Minibinder variants against a bacterial ArsR-type helix-turn-helix protein

The target was a bacterial protein containing an ArsR-type helix-turn-helix domain. Its site combined a largely polar helical surface with neighboring strands and a loop, and carried several lysines.

Target sequence: MNEKERALIEAKANVLKALGHPTRLWMAEKLGGGEKCVCELAEDIDADFSTISKHLTILKQAGVVIDEKRGKQVFYRLKVPCILNFMPCIEAVLQATAQTHIKLLK

Starting minibinder, 89 residues: SSEMERKIAEILARMEEFMDRVVDNVEDDEEEYEDEEEIDEMAEDIARGAFYAFAEKLIPDDDDELFDLAFEEFLRLVRLRRALRRAAQ

Structure prediction before any mutation:
């Protein structure tokens, strides 16, 4: 693997690493339905605002979300709206795993 | 001291626990960054998000000067708390 190929695969891995946390994945999925501020994301997360803000910062630095200051609020949205289109494939993996366990139990 | 300084002090007293939690969150992830400038940018982003979310409930919508000055002081104190922790290690 040459240096350009290595740099690209590392960059792709960093995006996936940012999504590879339950809270961050949940936030990214919520942002798929439209932009939100920290307060709105915090409504369903059992964490304080600084922890929510940290997760949004990690997503921002990885290029998954962008922010926009509007007066006294900061709104977040997915930078590339299609980034989560792979999730049905992940769900199919989970379904296949569960089906295998069911077969072994019967 | 001015009326503005008094208002800022009252707001920041109510946010004191959040300053420590912001520093905690910066410290939890600083190993992922090798550049102090990147850590400072992360710290500012975390502080901004936390302050904006919490201050929405504390600062009138029409007092932009209070909001901006309170955020500047909040960020300064977060940075100071982080620096003091690092000096104590």
């Amino acid at each position: 693997m040459n240096e350009k190929e290595r740099a690209l695969i590392e960059a792709k891995a960093n995006v996936l690493k940012a999504l590879g946390h339950p809270t961050r994945l949940w936030m990214a999925e919520k942002l798929g339905g439209g932009e939100k501020c920290v307060c709105e994301l915090a409504e369903d997360i059992d964490a304080d605002f600084s922890t929510i803000s940290k997760h949004l910062t990690i997503l921002k630095q990885a290029g998954v979300v962008i922010d926009e200051k509007r007066g006294k609020q900061v709104f977040y949205r997915l930078k590339v709206p299609c980034i989560l289109n792979f999730m049905p494939c992940i769900e199919a993996v989970l379904q296949a795993t569960a089906q295998t366990h069911i077969k072994l139990l019967k | 001291s001015s009326e503005m300084e008094r208002k800022i002090a009252e707001i920041l007293a109510r946010m004191e626990e959040f300053m420590d939690r912001v520093v905690d969150n910066v410290e939890d992830d600083e190993e992922e960054y090798e550049d102090e400038e990147e850590i400072d940018e992360m710290a500012e982003d975390i502080a901004r998000g936390a302050f904006y979310a919490f201050a929405e409930k504390l600062i009138p919508d029409d007092d932009d000067e209070l909001f901006d000055l309170a955020f500047e002081e909040f960020l300064r104190l977060v940075r100071l708390r982080r620096a003091l922790r690092r000096a104590a290690q």

On the target, Asp48 led into a helix presenting Phe49, Ser50, Thr51, Ser53, Lys54, Thr57, Ile58, Lys60 and Gln61. Val38 and Cys39 came from another helix, and a strand-loop-strand segment from Asp67 to Tyr76 completed the site. All structures and changes in binding described here were computed, not measured. Each round modified the best design so far, called the reference. The first reference was the starting design, which could not be placed on the target with confidence.

Round 1. Ile46Gln in the binder's second helix, together with Pro60Asp in the following loop, was disfavored by the calculation. Neither design had a reliable pose, so contacts could not explain the result, and the starting design was retained.

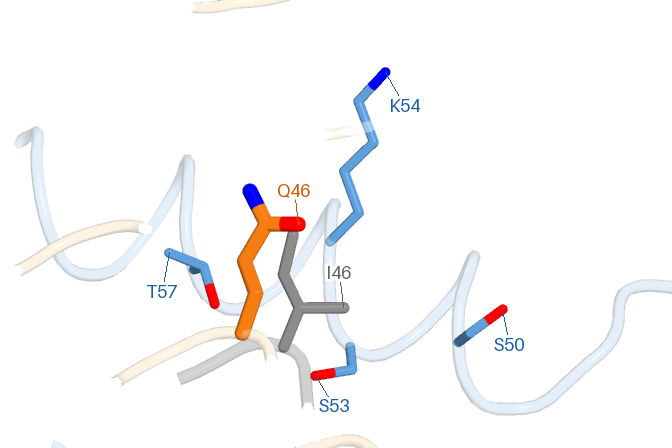
Binder Ile46Gln near target Ser50, Ser53, Lys54 and Thr57, with the old side chain gray, the new one orange and target residues blue. The close-ups each come from a single predicted structure, whose polar contacts are dashed; the text follows the consensus of the predictions, so the two can differ.

Round 2. Ile46Tyr and Gly49Val, both in the binder's second helix, were predicted to weaken binding and were dropped. Both added bulk, which the helix may have accommodated poorly, but the placement remained too uncertain to check this.

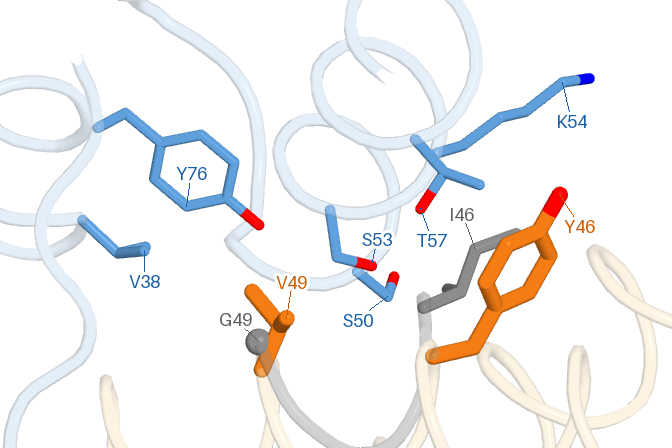
Ile46Tyr and Gly49Val with target Val38, Ser50, Ser53, Lys54, Thr57 and Tyr76.

Round 3. Asn25Gln in the binder's first helix was inferior by the score. It preserved the amide while lengthening the side chain by one methylene. Again there was no dependable pose to interpret, and the reference stood.

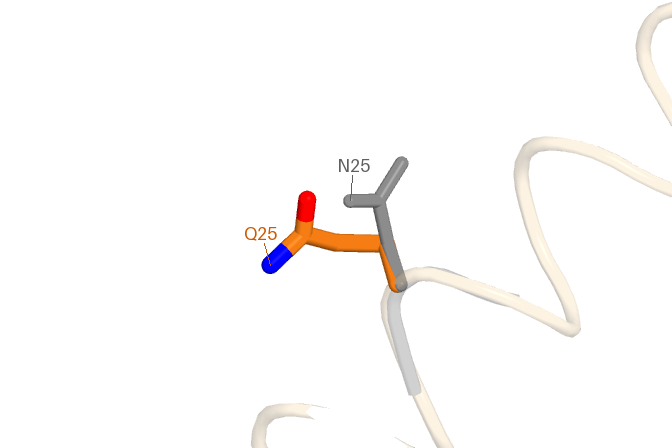
Asn25Gln, with the old binder laid onto the new pose.

Round 4. With Asp28Glu in the binder's first helix and Phe67Ala in its third, the modelled interaction got stronger. A confident pose emerged, in which Glu28 formed a salt bridge with target Lys54 and Ala67 grazed target Lys72. The longer acid may have reached its partner more easily, or removing the phenyl ring may have made room for the target loop; this round could not distinguish the two. Both were carried forward.

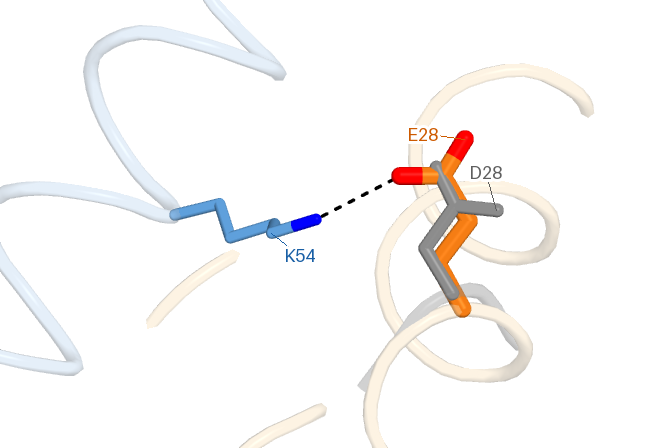
Asp28Glu beside target Lys54.

Round 5. The calculation favored Phe54Leu in the binder's second helix combined with Asp64Glu in its third. Phe54 had only brushed target Phe49, whereas the smaller, branched leucine packed against it. Glu64 kept the aspartate's contact with target Gly71 and added a salt bridge to Lys69, plausibly through its extra reach. Binder Glu56 also came to rest against target Cys39. The pair entered the reference, with their separate contributions unresolved.

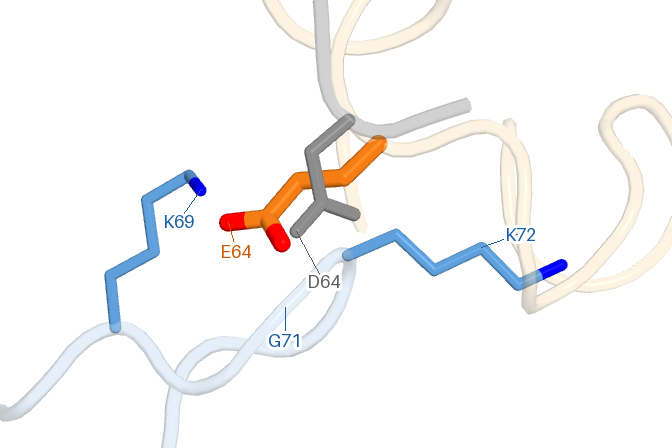
Asp64Glu with target Lys69, Gly71 and Lys72.

Round 6. Asn25Asp in the binder's first helix was predicted to weaken binding. The asparagine had hydrogen-bonded to target Ser50 and lain against Lys54. Aspartate kept both contacts and added backbone-mediated hydrogen bonds with target Thr51 and Lys54, while binder Tyr33 met target Gln61. However, it also put a negative charge near target Asp48, and that repulsion probably outweighed the gains. Asn25 stayed.

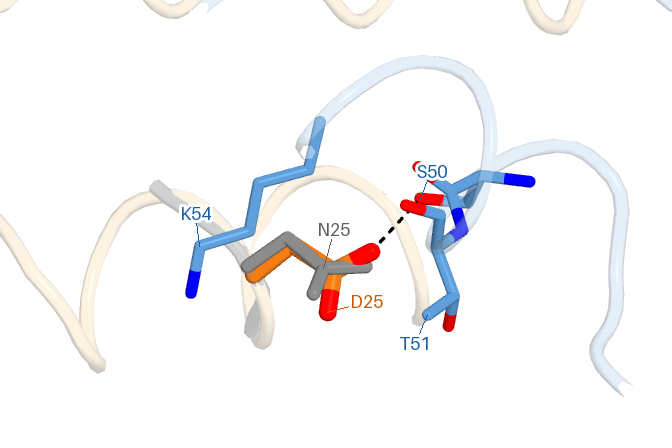
Asn25Asp with target Ser50, Thr51 and Lys54.

Round 7. Ala50Arg and Tyr52Glu in the binder's second helix were strongly disfavored by the calculation. In the reference, Ala50 sat against target Ser50 and made a backbone hydrogen bond to Ser53, while Tyr52 lay across target Lys69, Lys72 and Val74. The variant could no longer be placed reliably and was discarded. Arginine may have been too large for so close an approach, and glutamate, despite the nearby lysines, may have been a poor replacement for the ring's packing surface.

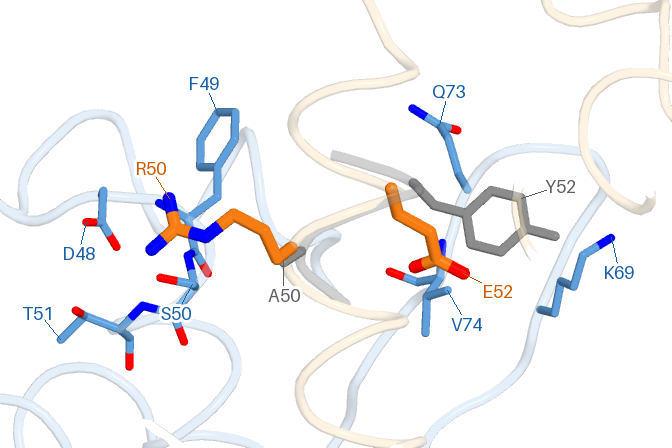
Ala50Arg and Tyr52Glu laid onto the earlier pose, with target residues including Phe49, Ser50, Lys69 and Val74.

Round 8. Val22Gln in the binder's first helix and Asp61Lys in the loop after its second made the modelled interaction much weaker. Val22 had lightly touched target Ser50, and Asp61 had packed against target Lys72 in a salt bridge. No trustworthy pose remained. Reversing the charge opposite a lysine was a plausible cause, although replacing a hydrophobic valine could also have disturbed the binder's own packing. Neither substitution was kept.

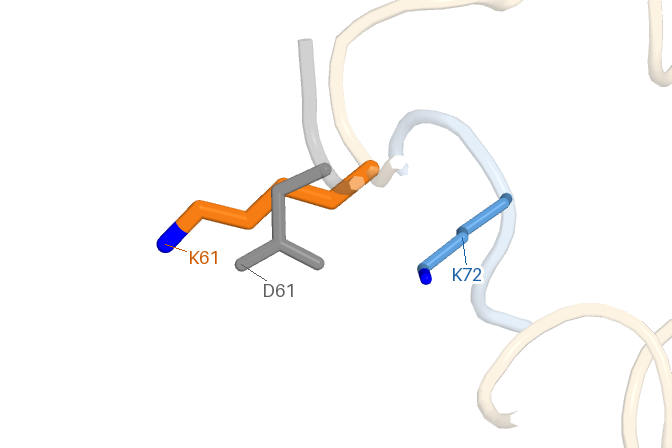
Asp61Lys beside target Lys72.

Round 9. Glu38Asp and Ala55Tyr, toward opposite ends of the binder's second helix, were predicted to strengthen binding. Tyr55 packed against target Lys72, which alanine had scarcely reached; an aromatic ring suits the aliphatic stem of a lysine. Asp38 just touched target Gln61, where glutamate had made no lasting contact. Binder Asp61 gained a backbone hydrogen bond to Lys72 as Glu56 and Ile59 lost theirs, and binder Tyr33 and Lys57 settled against target Gln61 and Phe49, respectively. This became the reference.

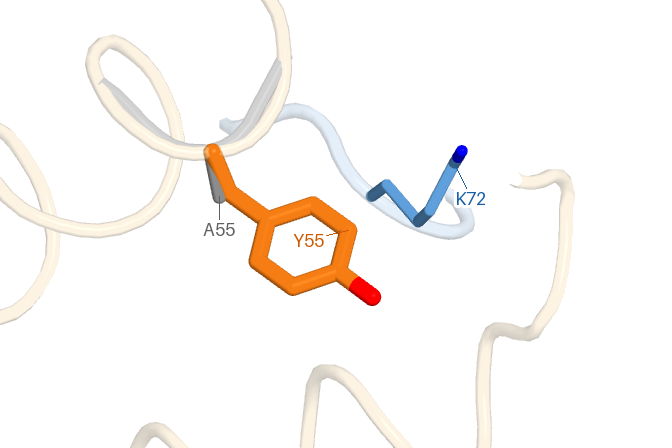
Ala55Tyr beside target Lys72.

Round 10. Glu28Asp, a reversion in the binder's first helix, left predicted binding about the same. The salt bridge to target Lys54 gave way to a glancing contact, so it apparently contributed little here. That pointed toward Phe67Ala as the more useful change in round 4, though the background had since changed. The reference kept Glu28.

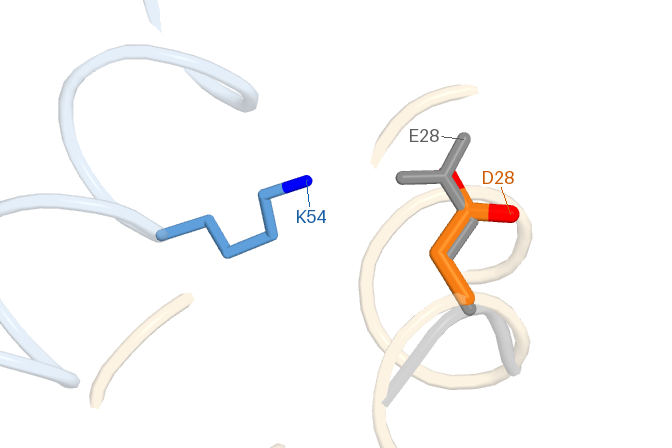
Glu28Asp beside target Lys54.

Round 11. Tyr33Glu, in the loop between the binder's first two helices, was inferior by the score and was set aside. Tyrosine had both packed against target Gln61 and hydrogen-bonded to it, whereas glutamate hardly touched it. Losing those contacts was the simplest explanation, though another charge in an already acidic loop may also have been costly.

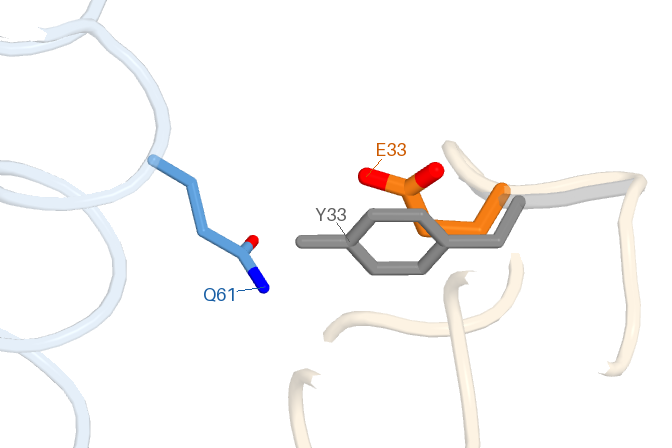
Tyr33Glu beside target Gln61.

Round 12. Phe18Leu in the binder's first helix was superior by the score. Phenylalanine had made no consistent target contact, but leucine packed against Ser50. Nearby, binder Arg21 and Val22 gained backbone hydrogen bonds to that serine, and Arg21 also bonded to target Thr51. The smaller side chain probably let this helix sit more snugly on the target, and it was carried forward.

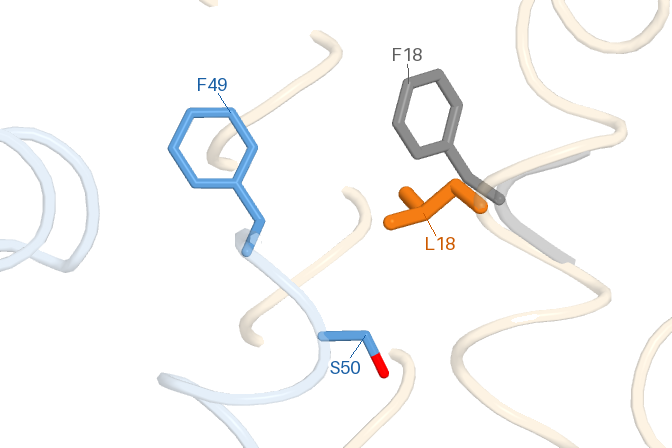
Phe18Leu with target Phe49 and Ser50.

Round 13. The calculation was essentially indifferent to Asp38Glu, a reversion in the binder's second helix. Neither acid held a persistent target contact, and a hydrogen bond from binder Glu56 to target Gln73 disappeared without evident cost. This suggested that Ala55Tyr had supplied most of the gain in round 9. The reference was unchanged.

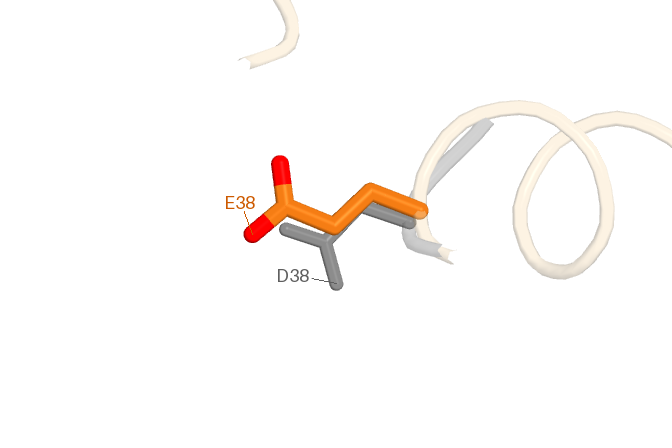
Close-up of Asp38Glu on the binder.

Round 14. Asn25Lys in the binder's first helix, with Asp62Glu in its second loop, was predicted to weaken binding greatly. Asn25 had engaged target Ser50 by a hydrogen bond and Lys54 by packing, while Asp62 had only skimmed target Lys72. The variant had no reliable pose and was rejected. A long cation beside Lys54 was the likelier culprit, although it was not tested alone. Glutamine and aspartate had also fared worse, suggesting that both length and neutrality mattered at position 25.

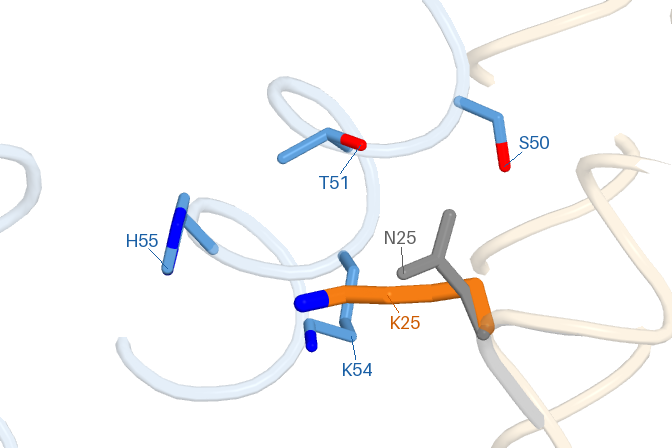
Asn25Lys laid onto the earlier pose, with target Ser50, Thr51, Lys54 and His55.

Round 15. Arg21Lys in the binder's first helix and Glu56Asn in its second left the modelled interaction much as it was. Lysine preserved the salt bridge to target Asp48 and the backbone hydrogen bond to Ser50, losing the bond to Thr51 but packing against Asp48. Asn56 exchanged glutamate's hydrogen bond and packing at target Gln73 for packing on Lys72 and a bond to its backbone. These looked like even trades, though opposing effects could have cancelled. Neither was adopted.

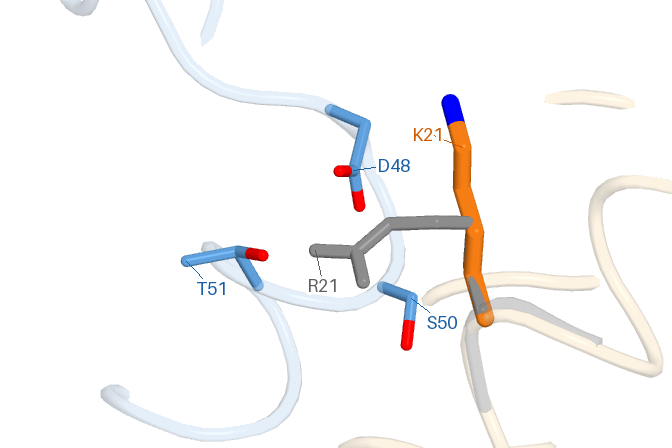
Arg21Lys with target Asp48, Ser50 and Thr51.

Round 16. Asp29Ile in the binder's first helix was favored by the calculation. Aspartate had rested against target Lys54 without forming a salt bridge; isoleucine kept that contact and extended it to Ile58. Binder Met42 now packed on target Thr57, Ile58 and Gln61, and binder Arg48 no longer lay near the like charge of target Lys60. Binder Tyr33 lost its contacts with Gln61, but the more continuous hydrophobic patch probably more than compensated. The substitution was kept.

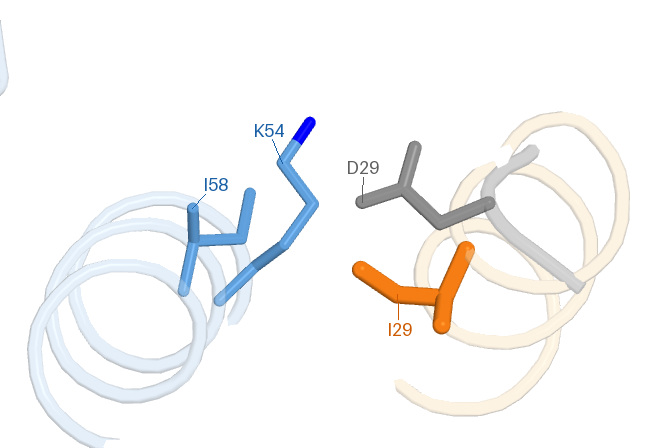
Asp29Ile with target Lys54 and Ile58.

The design from round 16 was the best overall, far superior to the start by the score and with a confidently predicted interface. It carried Phe18Leu, Asp28Glu, Asp29Ile, Glu38Asp, Phe54Leu, Ala55Tyr, Asp64Glu and Phe67Ala.

Final sequence: SSEMERKIAEILARMEELMDRVVDNVEEIEEEYEDEEDIDEMAEDIARGAFYALYEKLIPDDDEELADLAFEEFLRLVRLRRALRRAAQ

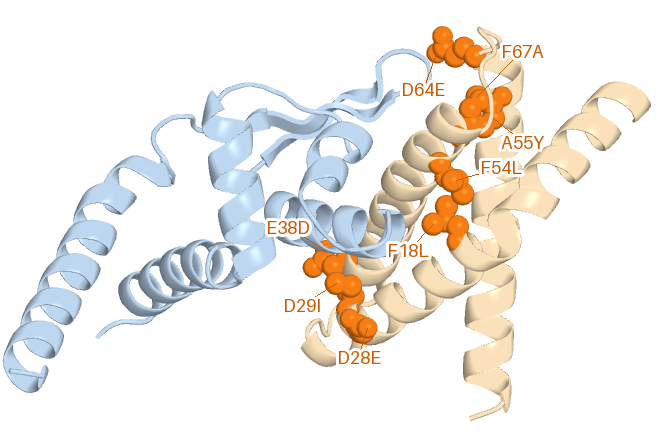
The final complex, with the target pale blue, the binder pale orange and side chains that differ from the start as orange spheres.

Taken together, the predictions favored a binder that laid nonpolar side chains along the target helix. Binder Ile29, Met42 and Ile46 covered the surface around target Lys54, Thr57 and Ile58, while binder Ala50, Ala53 and Leu54 gathered around target Phe49. Near target Ser50, the preferences were leucine over phenylalanine at binder position 18 and a short, neutral amide at 25. A positive residue at 21 paired with target Asp48, and either arginine or lysine appeared acceptable.

Against the target's strands and loop, the favored designs offered aromatic rings at binder positions 52 and 55 and a small residue at 67. Acids met the target's lysines, with binder Asp61 at Lys72, Glu64 and Asp68 at Lys69, and Asp45 at Lys60 on the helix. Several of these assignments rested on paired substitutions or on contacts alone, and acid length at binder positions 28 and 38 mattered little. The predictions argued against lengthening or charging Asn25 and against glutamate at 33. On the less direct evidence of paired substitutions, they also argued against glutamine or tyrosine at 46, a bulky cation at 50, an acid replacing the ring at 52, and a positive charge at 61 facing target Lys72.